Designing a nanobody against ribosomal RNA large subunit methyltransferase E

The target is ribosomal RNA large subunit methyltransferase E from an uncultured marine bacterium.

Target sequence, possibly a single domain: MKKIKGVHFIKGDINKLADRSQIYAKMNKADLVLSDIAPNISGIEDVDQANFVEILESILSICSDLLKINGVLVMKFFIGSSYDFSRGKLKQSFSKVATYKPDSSRRSSNEVFFVCNGYKD

Starting nanobody, numbered sequentially along the chain: QVKLEESGGGLVQAGRSLRLSCAASEHTSGFAVMGWFRQAPGKERESVAVITLSARYTSYADSVKGRFTISRDNAKKTLYLQMNSLKPEDTAVYYCAAVRASNPSKVSWGQGTQVTVSS

Here is the predicted structure of the unmutated complex.
Amino acid sequence: MKKIKGVHFIKGDINKLADRSQIYAKMNKADLVLSDIAPNISGIEDVDQANFVEILESILSICSDLLKINGVLVMKFFIGSSYDFSRGKLKQSFSKVATYKPDSSRRSSNEVFFVCNGYKD
Amino acid sequence: QVKLEESGGGLVQAGRSLRLSCAASEHTSGFAVMGWFRQAPGKERESVAVITLSARYTSYADSVKGRFTISRDNAKKTLYLQMNSLKPEDTAVYYCAAVRASNPSKVSWGQGTQVTVSS
């Protein structure tokens, strides 16, 4: 997806998100943040679920730098044992949190997107 | 490579408590997830508890919920497992595990510590 006015994309390796923190702090805030970060899988269910939460918390930290108040976050996530905790975490920072399952992900089973409206911080 | 050393295992009577420690050779702030696993004789290794870097998310096996508590102290480079109300079925070798967010397929494991619960 090409650069779009009022939109920030978070792509690539989760490890590099921490390295980008100084860059994010200097950027203008946007009305929309889109994250396509997919966690790598250990194959151990409990570990993978906990790692999904860590990635979500990293994206929320980035939103404090990149997202305007009342802005929207759209982020990839995965349904599993960490889903309810993660959705609750997002509701602390957004007035509305919805889950969307795109038709193209039907075979992969658990992939969803959180659509989060009304950023509070 | 990180070296993980478990301690605190031993023989304990059912109903009693034990606290396991896992010391890491390097700062644990780089591990997105740490956890405890166990393997009883003739059985597959199973997850017991996991904890995130911030410690705000934990997950437990159903068989230990309410009895075991995982915690981590990143400043001391140490992971803990408090095991209360121990049962004979908790008898196993307990392993510490650590995972970096950047490469979760390469799980780091400790050597294991034996916990034996007598009836």
């Amino acid at each position: 997806m090409k650069k779009i006015k009022g939109v920030h994309f978070i792509k690539g390796d989760i490890n590099k998100l921490a390295d980008r923190s100084q860059i994010y702090a200097k950027m203008n805030k946007a009305d929309l943040v889109l994250s396509d970060i997919a966690p790598n899988i250990s194959g151990i269910e409990d570990v993978d679920q906990a790692n999904f939460v860590e990635i979500l918390e990293s994206i929320l930290s980035i939103c404090s730098d990149l997202l305007k108040i009342n802005g929207v976050l759209v982020m990839k996530f995965f349904i599993g044992s960490s889903y309810d905790f993660s959705r609750g975490k997002l509701k602390q920072s957004f007035s509305k949190v919805a889950t969307y399952k795109p038709d193209s992900s039907r075979r992969s089973s658990n992939e969803v997107f959180f659509v989060c409206n009304g950023y509070k911080d | 490579q990180v070296k993980l050393e478990e301690s605190g295992g031993g023989l304990v009577q059912a109903g009693r408590s034990l606290r396991l420690s896992c010391a890491a050779s390097e700062h644990t702030s780089g591990f997105a997830v740490m956890g405890w696993f166990r393997q009883a004789p003739g059985k597959e290794r199973e997850s017991v508890a996991v904890i995130t870097l911030s410690a705000r998310y934990t997950s437990y096996a159903d068989s230990v919920k309410g009895r075991f508590t995982i915690s981590r102290d990143n400043a001391k480079k140490t992971l803990y497992l408090q095991m209360n109300s121990l049962k004979p079925e908790d008898t196993a070798v307990y392993y510490c595990a650590a995972v970096r967010a950047s490469n979760p397929s390469k799980v780091s494991w400790g050597q294991g510590t034996q916990v034996t619960v007598s009836s």

All structures and binding effects described here are computed, not measured.

Step 1. Modelled in complex with the target, the A101K variant appears to bind more strongly than the starting design. The alanine, in the binder's CDR3 loop, only grazes target I14 and N51, whereas the lysine makes a backbone hydrogen bond to target N15. Binder V107 also gains packing against target I44, while binder S102 and P104 give up some of theirs. The benefit may therefore come from a resettling of the loop. A101K enters the baseline.

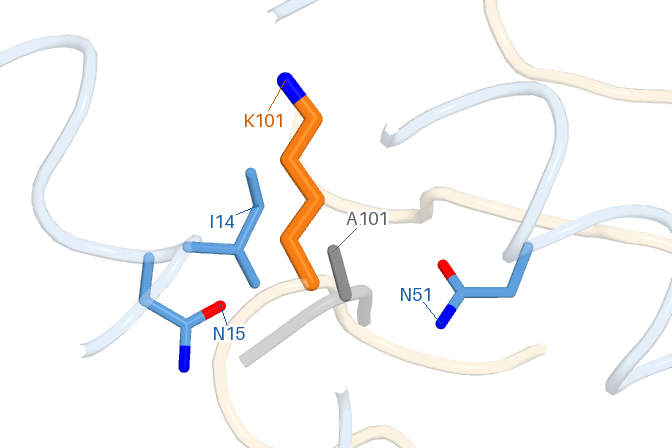
A101K beside target I14, N15 and N51, with the old side chain gray, the new one orange and target residues blue. Each close-up shows one of several predicted models, with close polar atoms joined by dashes; some don't hold up in repeat predictions, and the text doesn't count them.

Step 2. Once Y57Q is introduced, the nanobody is predicted to become a much weaker binder than the baseline. This CDR2 tyrosine lies against A50, V53, S82 and F85, a largely nonpolar patch on the target's helices. With glutamine, no reliable bound arrangement emerges, probably because a flexible polar amide cannot replace the broad face of the ring.

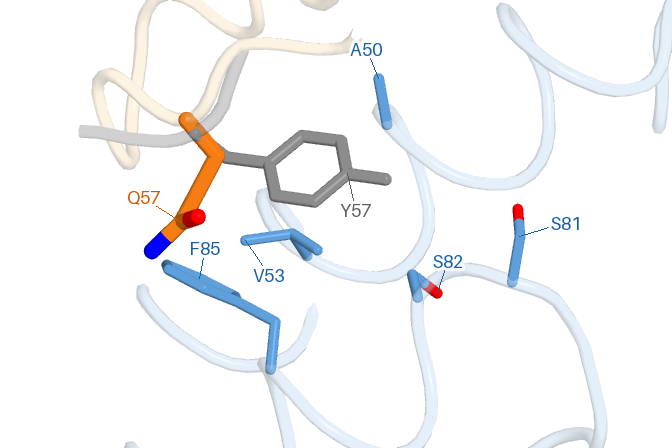
Y57Q, overlaid on the baseline pose, with target A50, V53, S82 and F85.

Step 3. The S105P variant is predicted to engage the target less strongly than the baseline does. In CDR3, proline rests against the target loop of N40, I41 and S42, which serine only brushes. However, binder N103 replaces P104 against target N40, and binder F37 loses target V47. A rigid proline may buy local contact at the expense of the fit elsewhere.

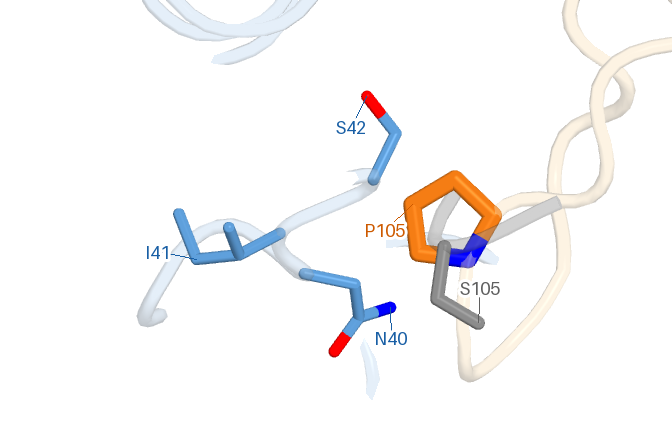
S105P next to target N40, I41 and S42.

Step 4. With V33H, predicted binding gets much worse. The binder's V33, in CDR1, nestles against V47, A50 and N51 on a target helix, and the histidine variant cannot be placed with confidence. A larger, more polar ring is probably hard to accommodate where a compact hydrocarbon side chain fits.

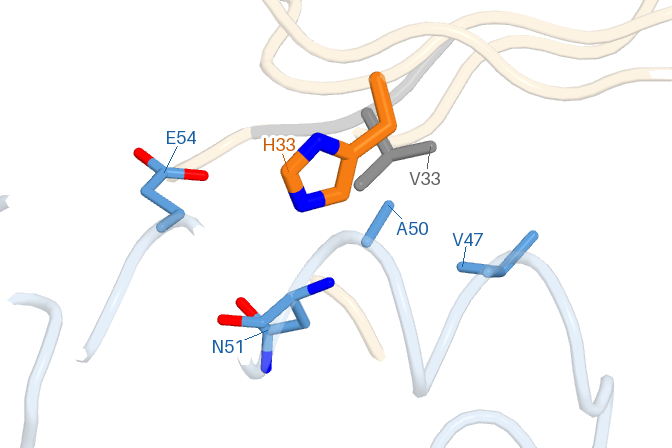
V33H with target V47, A50, N51 and E54.

Step 5. If V50D is made, binding is expected to be severely compromised. Valine at this CDR2 position sits against target D46, while the aspartate variant has no dependable modelled complex. The substitution would put one carboxylate beside another, so charge repulsion is a plausible contributor.

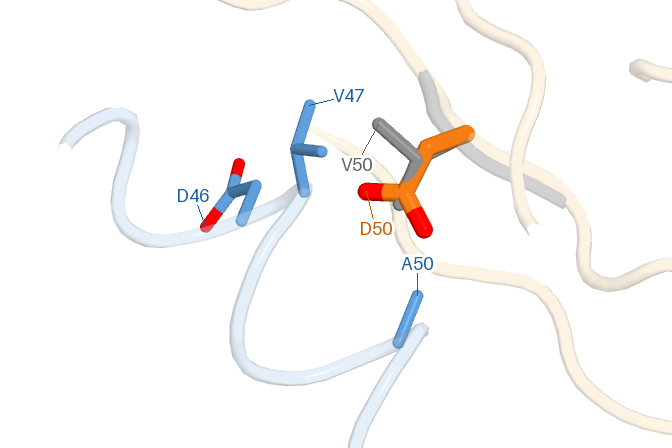
V50D, overlaid on the baseline pose, with target D46, V47 and A50.

Step 6. For V50L, predicted binding goes down sharply. Again the valine that meets target D46 is replaced, and again the binder finds no convincing position. Leucine is uncharged, so repulsion cannot be the whole story here. The space probably suits valine's short shape, which branches close to the backbone.

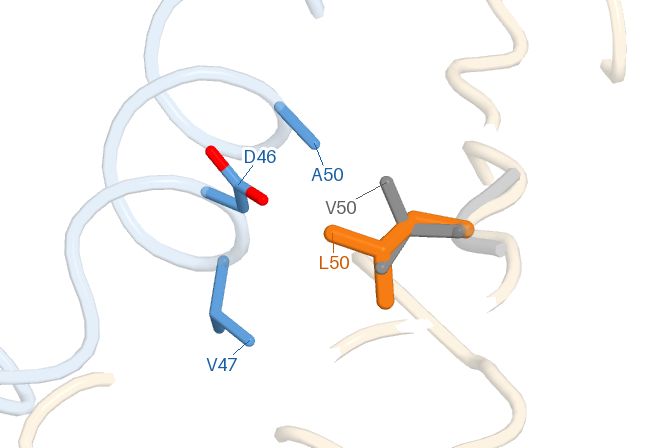
V50L beside target D46, V47 and A50.

Step 7. The Y57H variant, modelled with the target, looks like a far weaker binder. Histidine keeps an aromatic ring where tyrosine covers target A50, V53, S82 and F85, yet the way this variant binds is left uncertain. Aromatic character alone seems insufficient when the ring is smaller and more polar.

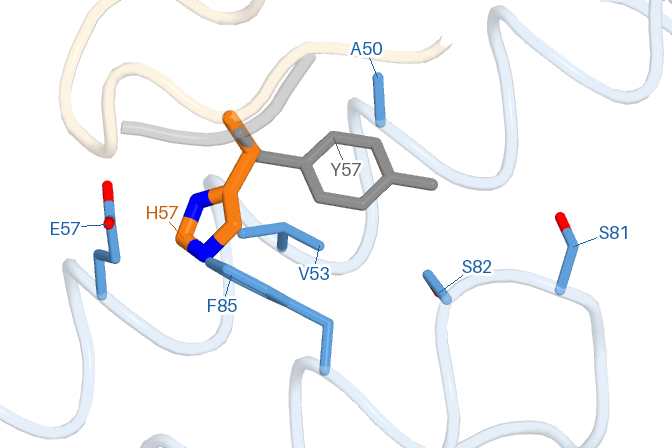
Y57H, overlaid on the baseline pose, with target A50, V53, S82 and F85.

Step 8. Once S54P is in place, the binder becomes much weaker in the prediction. The CDR2 serine makes a backbone hydrogen bond to target E54 and also hydrogen-bonds to target E57. Proline has neither a backbone NH nor a hydroxyl to donate, and it restricts the loop's shape. Either effect could explain why no trustworthy complex is obtained.

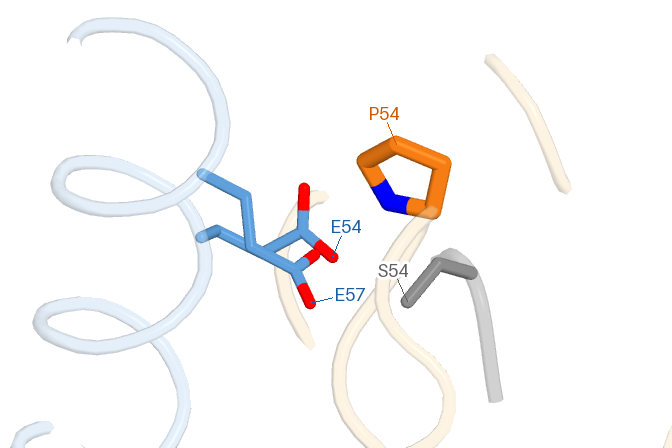
S54P, overlaid on the baseline pose, with target E54 and E57.

Step 9. The Y57S variant is expected to engage the target far less strongly than the baseline. Serine retains a hydroxyl but is too short to span target A50, V53, S82 and F85 as tyrosine does, and the modelling settles on no clear binding mode. A hydroxyl without the ring is apparently not enough.

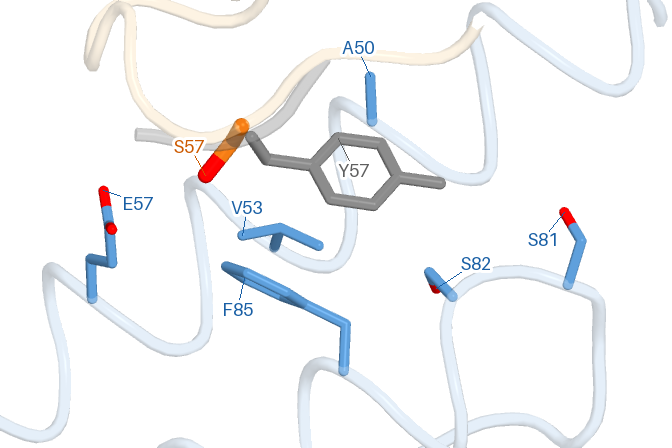
Y57S, overlaid on the baseline pose, with target A50, V53, S82 and F85.

Step 10. When V50I and N103Q are made together, computed binding gets worse. Isoleucine keeps valine's contact with target D46, but binder V33 loses target V47. In CDR3, asparagine's faint touch on target N15 gives way to a glutamine with no stable partner. Isoleucine shares valine's branching, which may explain why the penalty is milder than with leucine, but the loss cannot be assigned to either substitution. The baseline still carries only A101K.

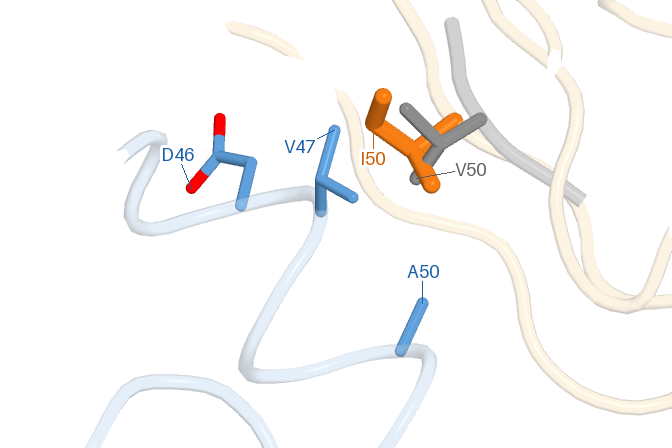
V50I with target D46, V47 and A50.

Step 11. If R56T and S105G are combined, binding is predicted to improve. In CDR2, the arginine holds a positive charge near target K89; threonine removes that pairing of like charges and hydrogen-bonds to target E57. In CDR3, glycine skims target N40, I41 and S42 just as serine does, though it allows more backbone freedom. The electrostatic explanation is appealing, but neither substitution is tested alone. Both join A101K in the baseline.

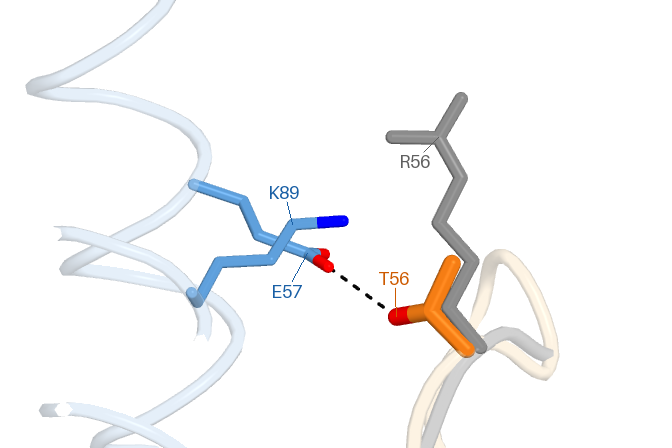
R56T beside target E57 and K89.

Step 12. For Y57H on this updated baseline, predicted binding drops steeply. Tyrosine still covers target A50, V53, S82 and F85, and histidine once more leaves the complex poorly defined. Changing the neighbouring binder residue to T56 does not seem to relax the need for tyrosine.

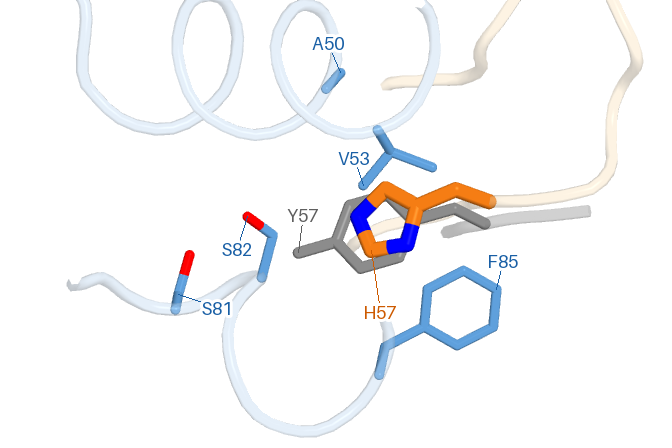
Y57H with target A50, V53, S81, S82 and F85.

Step 13. In the modelled complex, the A32K variant appears to be a much weaker binder. The CDR1 alanine has only glancing contact with target N51 and E54. Lysine packs against both, but shows no salt bridge to the glutamate, and binder V99 comes away from target V47. The extra bulk may disturb the surrounding fit, so a nearby acidic residue is no guarantee that a positive charge will help.

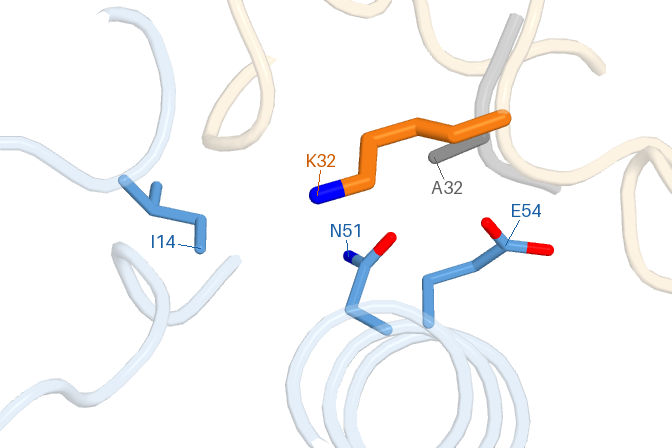
A32K near target I14, N51 and E54.

Step 14. Once K101V and S102T are introduced into CDR3, the nanobody is predicted to bind far more weakly. In the current baseline, binder K101 only grazes target N15, and binder S102 makes the backbone hydrogen bond to it. Valine and threonine preserve this pattern, so the contacts do not explain the result, and the blame cannot be divided between the substitutions. Neither is kept.

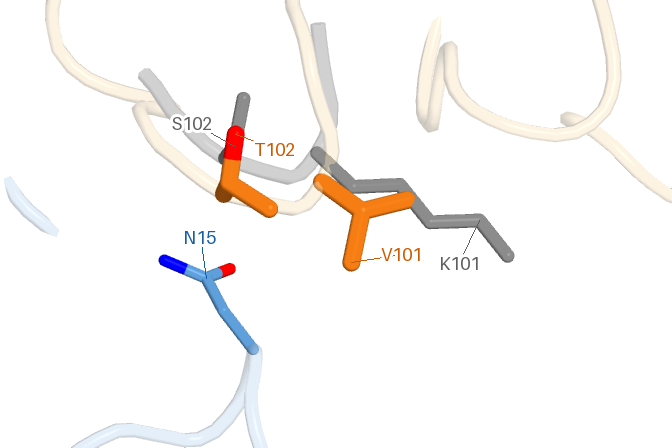
K101V and S102T beside target N15.

Step 15. The P104R variant is predicted to engage the target more strongly than the baseline does. The CDR3 proline rests on target N40. Arginine instead hydrogen-bonds to target N15 and N51, adds a backbone hydrogen bond to N51, lies against N51 and I55, and forms a salt bridge with E54. Binder K101 also regains its backbone hydrogen bond to target N15, although binder T52 and L53 lose their contacts with target E54. Arginine's reach and its charged, hydrogen-donating tip seem well matched to these amides and the carboxylate. P104R joins the baseline.

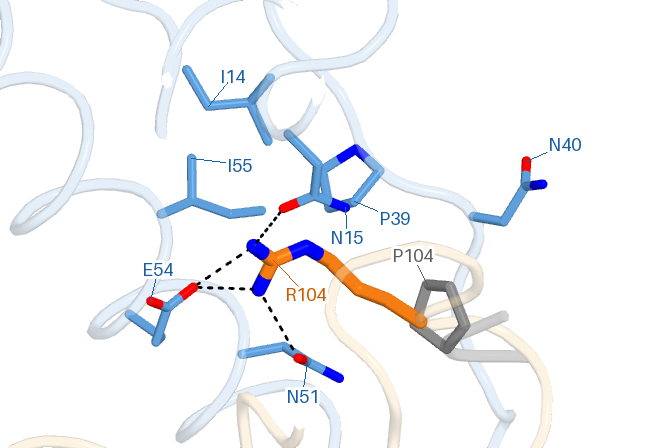
P104R among target N15, N40, N51, E54 and I55.

Step 16. With T52L, modelled binding gets much worse. The CDR2 threonine sits against target A50 and V53, whereas leucine meets V53 and E54. Binder R104 picks up target I14, but binder A32, V33 and F37 lose their packing with target E54, N51 and V47, respectively. Such scattered losses suggest that the larger side chain shifts the binder against the helix.

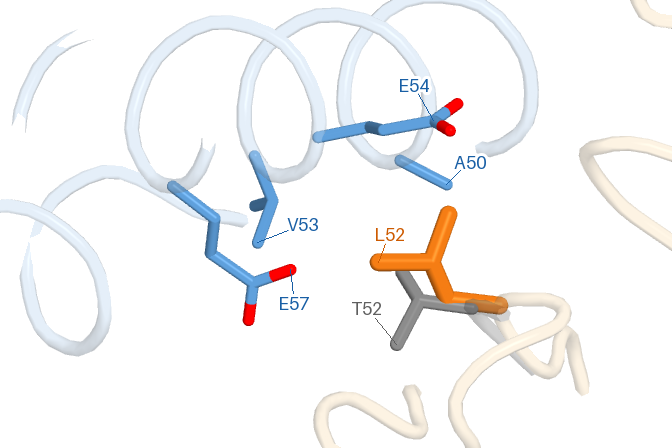
T52L with target A50, V53, E54 and E57.

Step 17. If Y57L is made, binding is expected to suffer greatly. Leucine retains tyrosine's contacts with target A50, V53 and F85 but not S82, while binder T56 gains packing against target E57. Unlike the polar replacements, it does give a defined complex. Hydrophobicity may thus be enough to seat the binder, with tyrosine's length and flat ring needed to cover the patch fully.

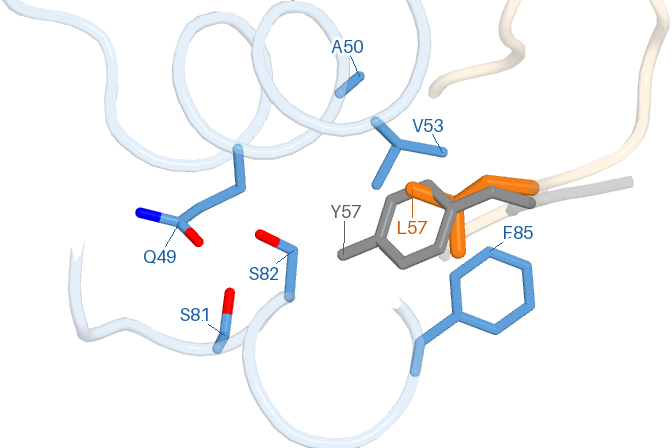
Y57L with target Q49, A50, V53, S82 and F85.

The best design carries R56T, A101K, P104R and S105G. It is predicted to bind far better than the starting nanobody, and its interface is modelled with confidence.

Final sequence: QVKLEESGGGLVQAGRSLRLSCAASEHTSGFAVMGWFRQAPGKERESVAVITLSATYTSYADSVKGRFTISRDNAKKTLYLQMNSLKPEDTAVYYCAAVRKSNRGKVSWGQGTQVTVSS

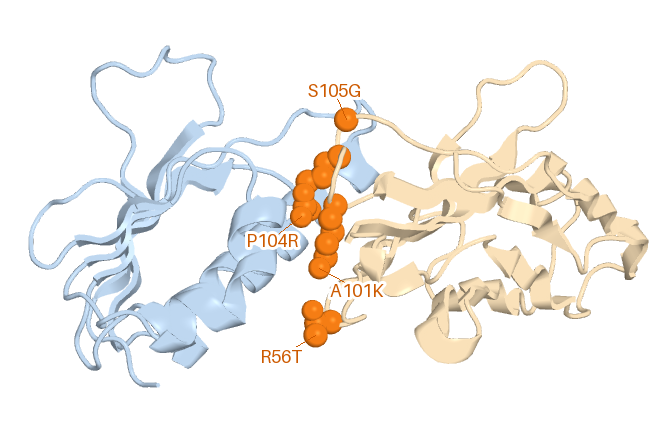
The whole final complex, with the target pale blue, the binder pale orange and the side chains that differ from the start as orange spheres.

The predictions favor a binder that fits closely along the target's helical stretch from D46 to E57. Binder Y57 appears to be an anchor, covering target A50, V53, S82 and F85, and glutamine, histidine, serine and leucine all fall far short of it. Compact side chains are preferred at binder A32, V33, V50 and T52. The final model also retains framework contacts, none tested by substitution: binder F37 and W109 meet target I44, and binder S47 hydrogen-bonds to target D46.

Around this core, the predictions favor hydrogen-bond donors and well-placed positive charge. Binder S54 and T56 offer small hydroxyl-bearing residues to target E57. Long basic side chains at binder 101 and 104 reach target N15, and both form salt bridges with target E54 in the final model. The changes to avoid are added bulk against the helix, an acid facing target D46, proline at binder 54 or 105 and, more tentatively, a positive charge beside target K89.